# Mutating a minibinder against a bacterial response regulator receiver domain

The site on this bacterial response regulator receiver domain protein posed a mixed chemical problem: a binder had to cover nonpolar side chains on a helix while accommodating the acidic and basic residues around them. All structures and binding outcomes described here were computed, and none was measured.

Target sequence: MRKVAGLERILLIDDDEMANFIHQRAIKKLELDVQVDVAHDGVVALDILKSNRSPNLIFLDIRMPRMDGWEFLEEYRKLNSNEKERIIILMLTTSLNPDDQERSQKFEEISLYINKPLSPEKLETIIEQFFKNAV

Starting minibinder, 66 residues: SPVYIIRIVRVDDPSLPPDRVRYAIILFDGDGNVLAPFSRVYLRSDRRISRKLADKAQTLAEALAQ

In silico complex, binder last:
Amino acid sequence: MRKVAGLERILLIDDDEMANFIHQRAIKKLELDVQVDVAHDGVVALDILKSNRSPNLIFLDIRMPRMDGWEFLEEYRKLNSNEKERIIILMLTTSLNPDDQERSQKFEEISLYINKPLSPEKLETIIEQFFKNAV
Amino acid sequence: SPVYIIRIVRVDDPSLPPDRVRYAIILFDGDGNVLAPFSRVYLRSDRRISRKLADKAQTLAEALAQ
């Protein structure tokens, strides 16, 4: 199992069971020493963020019932926590469209706005960019 | 490099309102064991259900090949 400095917990925020399966498989293929939690909507995700299981990397889907990805980000912005500066948020979409891309630019909390699913190769590149390979 | 089988099925779900329908994408291993069902509810009036299911099955197949 590979240890990555600053990466101990990944939170998958997605109501799509297939997307969660694919991403869990991709994480497992990288042999990372991480804990993976799943939230099927933004309300559950916020509860996890307020707990002792706060993540370092979030996969955030846009379209979810109850509390969608945009609503989650509005509530996330209100959280007053020093841990937020150590959290990388990937906002995931099945289709890149201009309206969602423009809206995503209003959230500095979003580190990347990208197509899902993330392959093991793409996930490795992201980890190198934000966690292991500072330069 | 395991062999996988993916099937799309319509699931009878009597708990759903009449304007809803459930489909599942079922993942099997090469021995025929169910590895996962992935079910989702759709609007019965959605004319793109078949395309959405085909796209999801293709996405799963591509991910399994990686």
């Amino acid at each position: 199992m590979r240890k990555v400095a600053g990466l101990e917990r990944i939170l998958l925020i997605d109501d799509d069971e297939m997307a969660n399966f694919i991403h869990q498989r991709a994480i497992k293929k990288l042999e990372l020493d991480v804990q993976v939690d799943v939230a099927h909507d933004g309300v559950v995700a916020l509860d996890i963020l307020k707990s002792n299981r706060s993540p370092n990397l979030i996969f955030l889907d846009i379209r979810m019932p109850r509390m969608d990805g945009w609503e989650f980000l509005e509530e996330y912005r209100k959280l007053n926590s020093n841990e937020k500066e150590r959290i990388i948020i990937l906002m995931l979409t099945t289709s890149l469209n201009p309206d969602d891309q423009e809206r995503s630019q209003k959230f500095e909390e979003i580190s990347l706005y990208i197509n899902k699913p993330l392959s093991p190769e793409k996930l490795e590149t992201i980890i190198e960019q934000f966690f292991k390979n500072a330069v | 490099s395991p062999v996988y089988i993916i099937r799309i099925v319509r699931v009878d779900d009597p708990s759903l309102p009449p304007d809803r329908v459930r489909y599942a994408i079922i993942l099997f291993d090469g021995d025929g064991n169910v590895l996962a069902p992935f079910s989702r509810v759709y609007l019965r009036s959605d004319r793109r259900i078949s395309r959405k299911l085909a796209d999801k099955a293709q996405t799963l197949a591509e991910a399994l090949a990686q």

The target's Met18, Phe21 and Ile22 formed the nonpolar patch. Asp16 and Glu17 lay at one end, Arg25 and Lys29 at the other, and Pro117, Ser119 and Pro120 alongside. Each step made one mutation in the reference, meaning the best binder design up to that point.

## R40Y

With R40Y, the modelled complex seemed more tightly bound than the starting one. Arg40, on the binder's second strand, had formed a salt bridge with target Asp16, and tyrosine replaced it with a hydrogen bond. A less flexible side chain may have engaged the carboxylate at a smaller cost in freedom of motion. R40Y was carried forward.

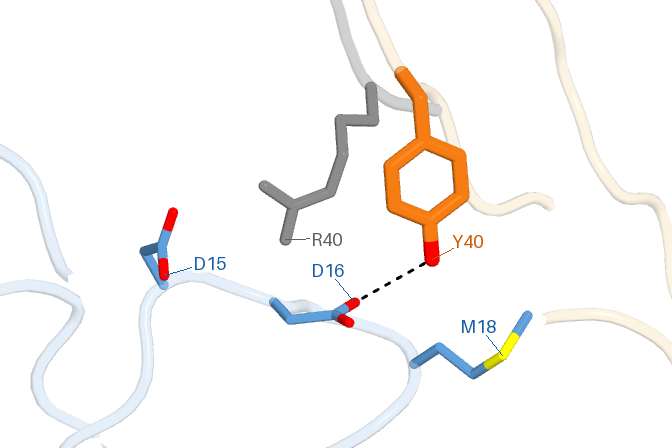
R40Y near target Asp15, Asp16 and Met18, with the old side chain in gray, the new one in orange and target residues in blue. In every panel, a dashed line is a polar contact in that particular model; some don't hold up in repeat predictions, and the text doesn't count them.

## I25F

For the I25F variant, predicted binding was on a par with the reference. Both side chains at this loop position rested against target Met18, and binder Tyr40 gained packing against Asp16 and Met18. The position apparently had room for a ring but drew no benefit from it, so Ile25 stayed.

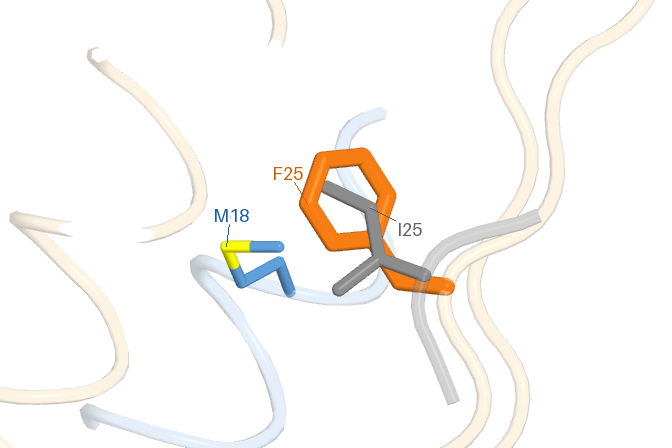
I25F beside target Met18.

## A63Y

Against the reference, A63Y was predicted to make a much poorer binder. Ala63, in the binder's helix, had touched target Ile22 and made a backbone hydrogen bond to Arg25. Tyrosine packed against both and hydrogen-bonded to the backbone of target Ile22 and Ala26. Binder Tyr40 gained packing against Asp16, but Leu64 lost its packing against Arg25. The ring may have disturbed the seating of the helix, and it was not kept.

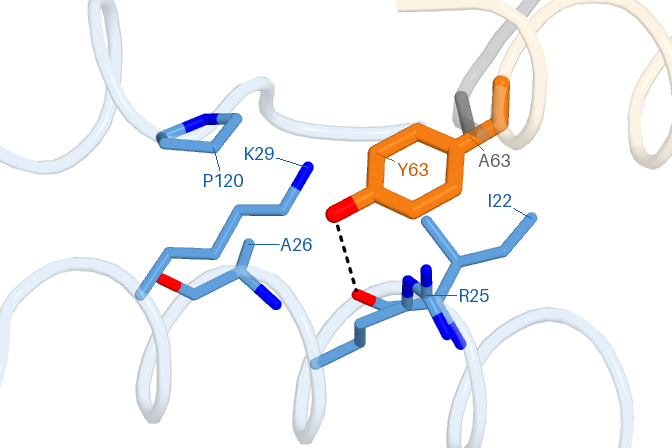
A63Y among target Ile22, Arg25, Ala26, Lys29 and Pro120.

## K56F

The K56F mutant was expected to bind the target about as well as the reference. Lys56, in the binder's helix, had paired with target Asp16 and lain against Met18. Phenylalanine kept only the Met18 contact, and binder Tyr40 lost its hydrogen bond to Asp16. Either these polar links contributed little or the nonpolar ring compensated for them. Lys56 was retained.

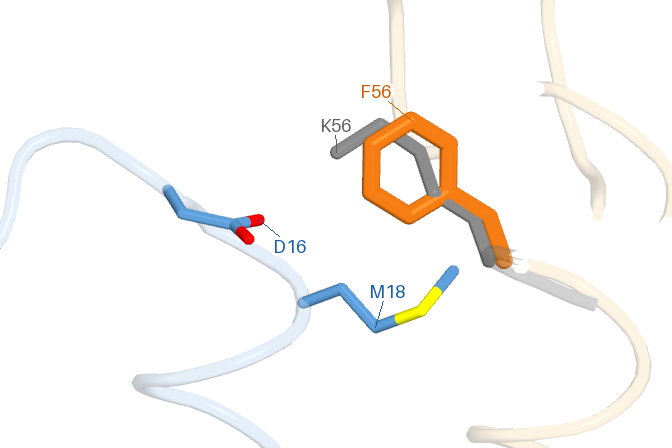
K56F with target Asp16 and Met18.

## A63R

Next came A63R, which sharply worsened predicted binding. Arginine still touched target Ile22, reached Pro117 and Ser119, and hydrogen-bonded to the Pro117 backbone. However, the backbone hydrogen bond to Arg25 disappeared, as did a contact between binder Ala36 and target Phe21. Two chemically different large residues had now fared badly despite new contacts, suggesting a limit on size. Ala63 stayed.

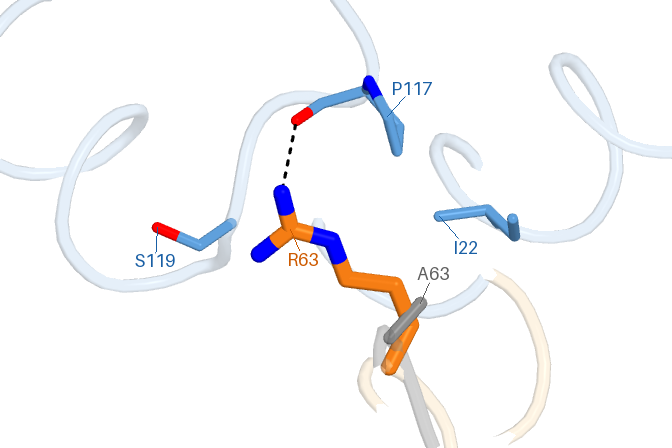
A63R with target Ile22, Pro117 and Ser119.

## F38G

With F38G, the modelled complex seemed far more loosely bound. Phe38 had extended from a binder loop across target Glu17, Met18 and Phe21. The glycine variant could not be placed reliably, so its contacts were unknown. Removing the ring probably uncovered part of the patch and may also have loosened the loop. The mutation was discarded.

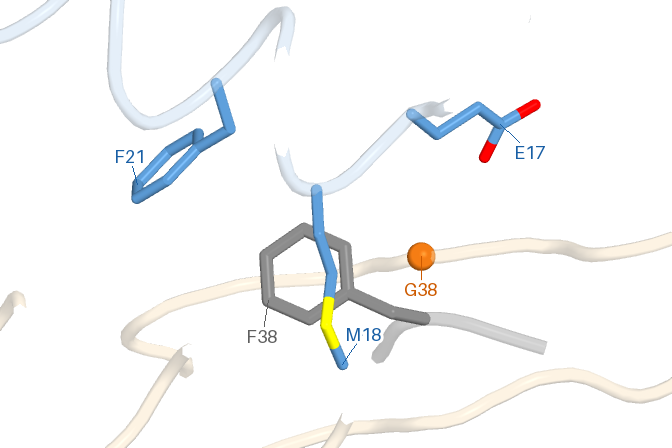
F38G with target Glu17, Met18 and Phe21.

## I26P

When binding was computed for the I26P variant, the result was a gain over the reference. Neither residue at this loop position made a lasting contact with the target, although binder Tyr40 gained packing against target Asp16. Proline restricts backbone rotation and may have steadied the loop bearing the binder's Ile25 and Leu27, but the contacts did not establish a cause. I26P joined R40Y in the reference.

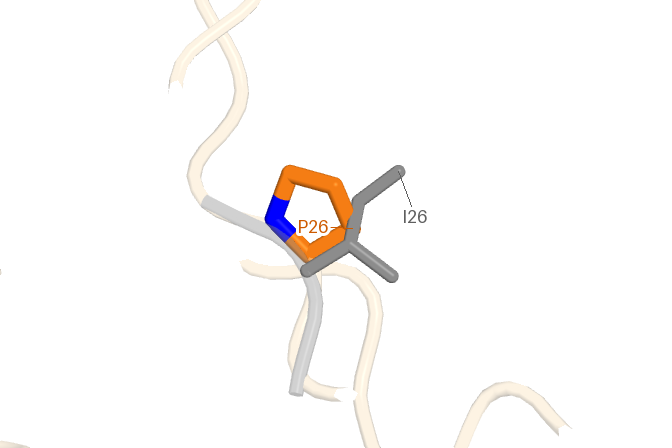
I26P, with no target residue near enough to be drawn.

## K56M

Against the updated reference, K56M was predicted to leave binding essentially unchanged. Methionine preserved the contact with target Met18 and gave up the salt bridge to Asp16. Its flexible, unbranched chain resembles the nonpolar stem of lysine, which suggested that the charge was dispensable here. The reference kept Lys56.

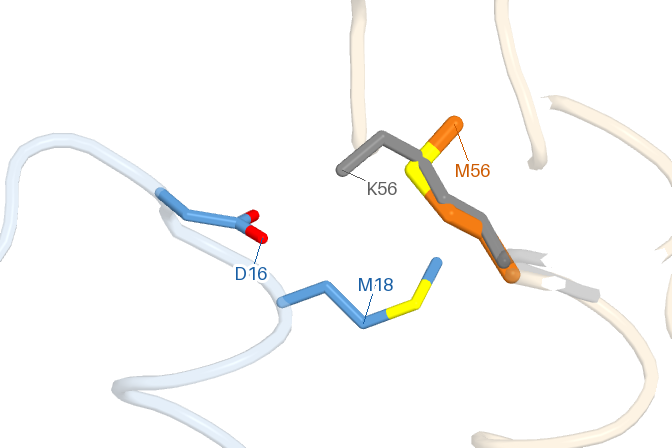
K56M beside target Asp16 and Met18.

## L60A

The L60A mutant was expected to bind far less avidly than the reference. Leu60, in the binder's helix, had contacted target Met18, Phe21 and Ile22, spanning the nonpolar patch. No dependable bound arrangement emerged for the variant. Alanine's methyl group was probably too short to fill the space among these side chains, and Leu60 was retained.

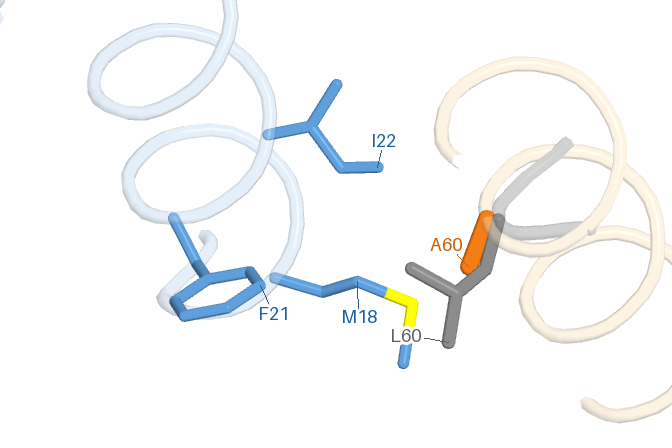
L60A with target Met18, Phe21 and Ile22.

## F38Y

The next step introduced F38Y, which greatly weakened computed binding. Tyrosine met target Glu17, Met18 and Phe21 as phenylalanine had, while binder Lys56 lost its packing against Met18. That small change did not readily explain so large a loss. The added hydroxyl may have been shielded from water without finding a hydrogen-bond partner. Phe38 stayed.

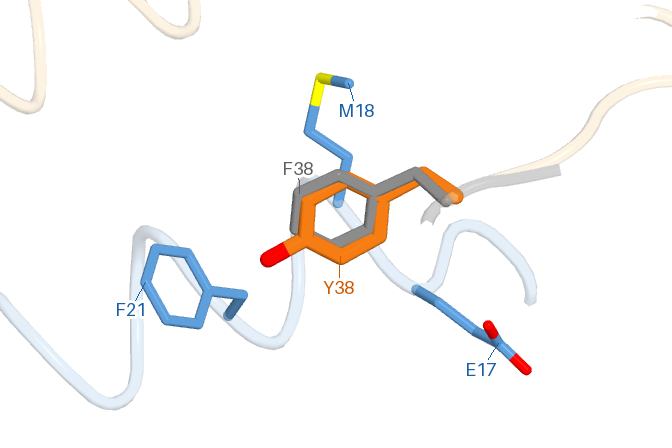
F38Y against target Glu17, Met18 and Phe21.

## L27V

With L27V, the predicted complex appeared much more loosely bound. Leu27 had reached from a binder loop to target Phe21, whereas valine made no persistent contact with the target. Valine is also nonpolar but is a carbon shorter, so lost reach was the likely cause. New packing between binder Tyr40 and target Met18 did not compensate, and the mutation was dropped.

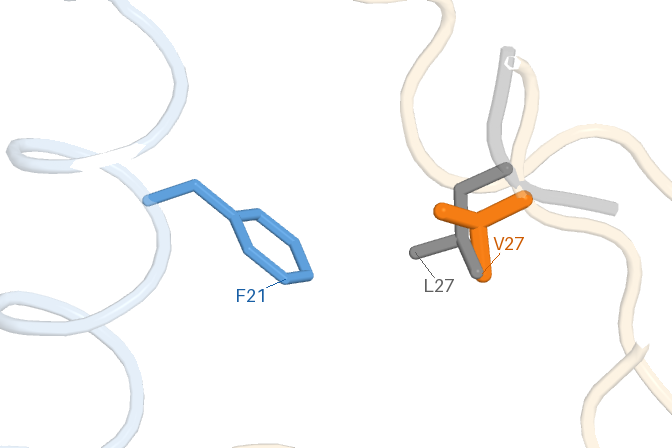
L27V near target Phe21.

## K56I

For the K56I variant, the binding prediction was a large loss relative to the reference. Isoleucine kept the contact with target Met18 and lacked the Asp16 salt bridge, but the same had been true of the tolerated phenylalanine and methionine. Here, binder Ile25 also lost its packing against Met18, and Tyr40 its packing against Asp16. Isoleucine branches next to the backbone, and that shape may have displaced its neighbours. It was not adopted.

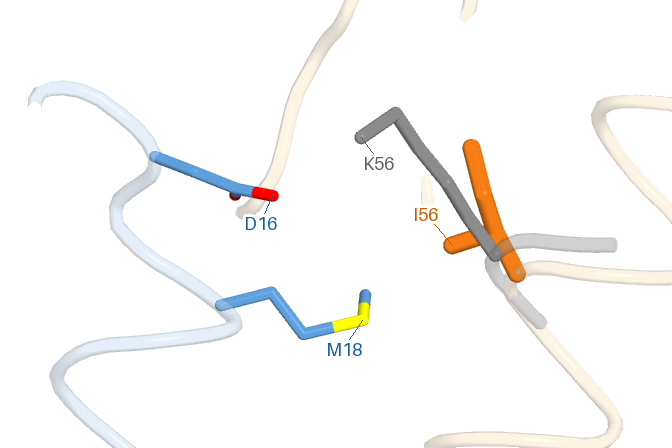
K56I with target Asp16 and Met18.

## Q66R

Compared with the reference, Q66R was predicted to give a poorer binder. Gln66, the binder's last residue, had only grazed target Arg25, Lys29, Ser119 and Pro120. Arginine formed a salt bridge with Glu121, made a backbone hydrogen bond to Lys29 and packed against Ser119. These contacts did not explain the loss, though ordering a mobile chain end may have carried a cost. Gln66 stayed.

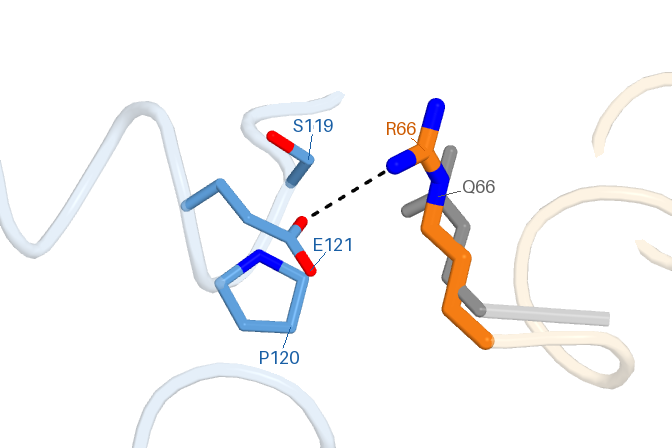
Q66R with target Ser119, Pro120 and Glu121.

## L64K

The L64K mutant was expected to hold the target much more weakly than the reference did. Leu64, in the binder's helix, had packed against target Arg25 and made a backbone hydrogen bond to it. The variant's placement was too uncertain to assign contacts. Lysine probably traded nonpolar packing for repulsion between positive charges, and it was not kept.

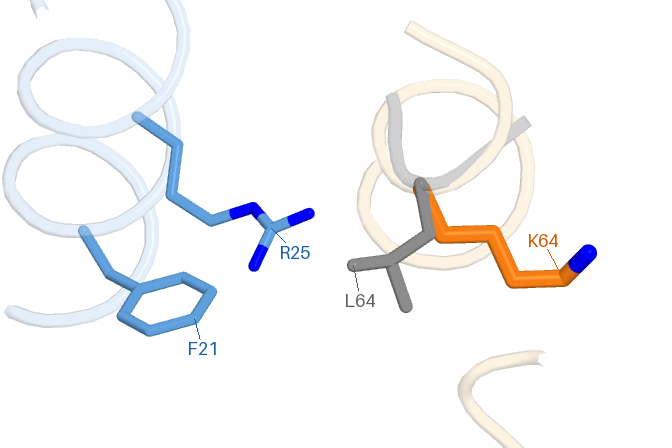
L64K near target Phe21 and Arg25.

## L60W

L60W followed, and it severely reduced predicted binding. Leucine had fitted among target Met18, Phe21 and Ile22, whereas tryptophan yielded no trustworthy model of the complex. Its indole ring was probably too bulky. Together with L60A, this suggested a space that needed filling but left little room to spare. Leu60 remained.

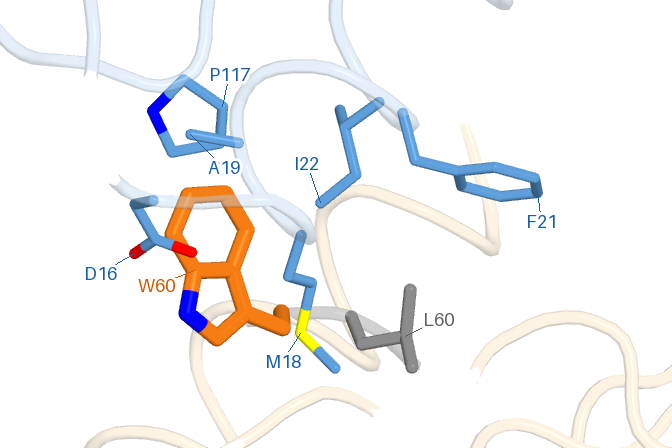
L60W among target Asp16, Met18, Ala19, Phe21, Ile22 and Pro117.

## Y40V

With Y40V, the modelled complex seemed more loosely bound. Binder Tyr40 had both hydrogen-bonded to target Asp16 and packed against it, while valine had no consistent target contact. Arginine and tyrosine had each reached Asp16 with a hydrogen-bond donor, so valine probably suffered from lacking both length and a polar tip. Tyr40 was retained.

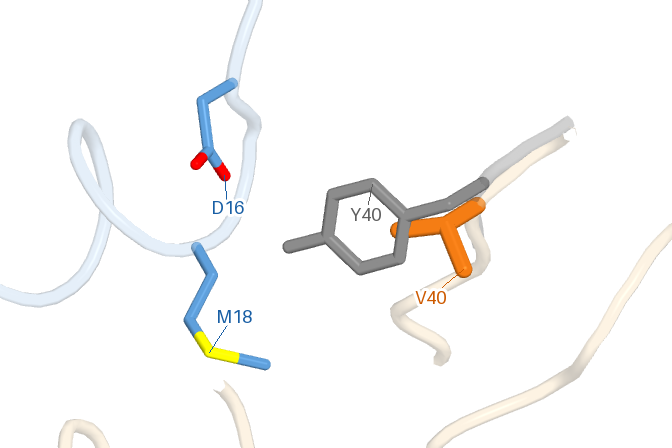
Y40V near target Asp16 and Met18.

## F38I

Binding computed for the F38I variant fell far below that of the reference. Isoleucine still touched target Glu17 and Met18 but no longer reached Phe21. Target Met18 also gained a contact with binder Thr59 and lost one with Ile25. Nonpolar character alone apparently could not replace the reach and flat face of the phenyl ring, and Phe38 stayed.

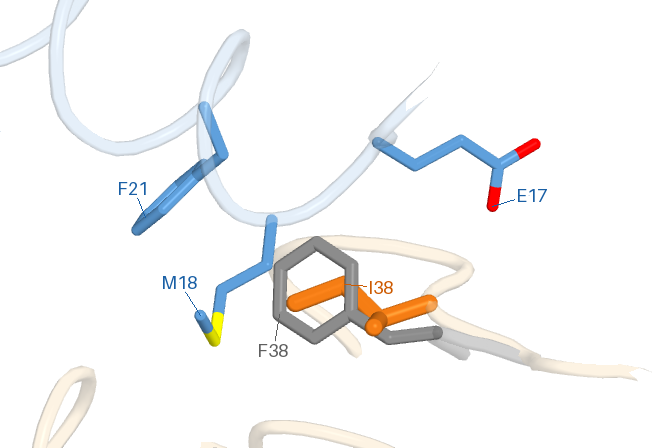
F38I beside target Glu17, Met18 and Phe21.

## The design carrying R40Y and I26P

The best design combined R40Y and I26P. It was predicted to bind far better than the starting minibinder, and its interface was modelled with confidence.

Final sequence: SPVYIIRIVRVDDPSLPPDRVRYAIPLFDGDGNVLAPFSYVYLRSDRRISRKLADKAQTLAEALAQ

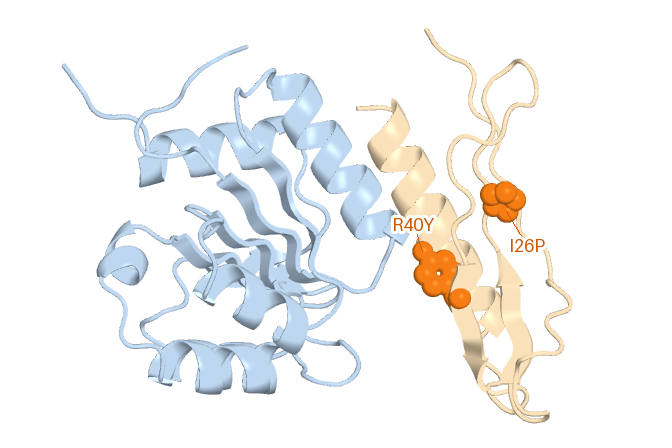
The whole final complex, with the target in pale blue, the binder in pale orange and the side chains changed by R40Y and I26P as orange spheres.

## What the predictions favored at this site

The predictions favored closely fitted nonpolar side chains over target Met18, Phe21 and Ile22. On the binder, this meant leucine at position 60, phenylalanine at 38 and leucine at 27. Every replacement tried at these positions caused a large predicted loss, even the addition of a hydroxyl to Phe38. Near target Ile22 and Arg25, the binder's helix did best with a small residue at 63 and a nonpolar one at 64.

Around that core, the models preferred tyrosine at binder position 40, where it could hydrogen-bond to target Asp16, and proline at 26, which probably acted through the shape of the loop. Position 25 accepted isoleucine or phenylalanine, and position 56 accepted lysine, methionine or phenylalanine, all lying against target Met18.

The predictions argued against shortening binder residues 27, 38, 40 or 60, adding bulk at 60 or 63, placing isoleucine at 56, and introducing lysine at 64 or arginine at 66. New hydrogen bonds or a salt bridge at the rim did not by themselves improve predicted binding, which appeared to depend most on preserving the fit over the nonpolar patch.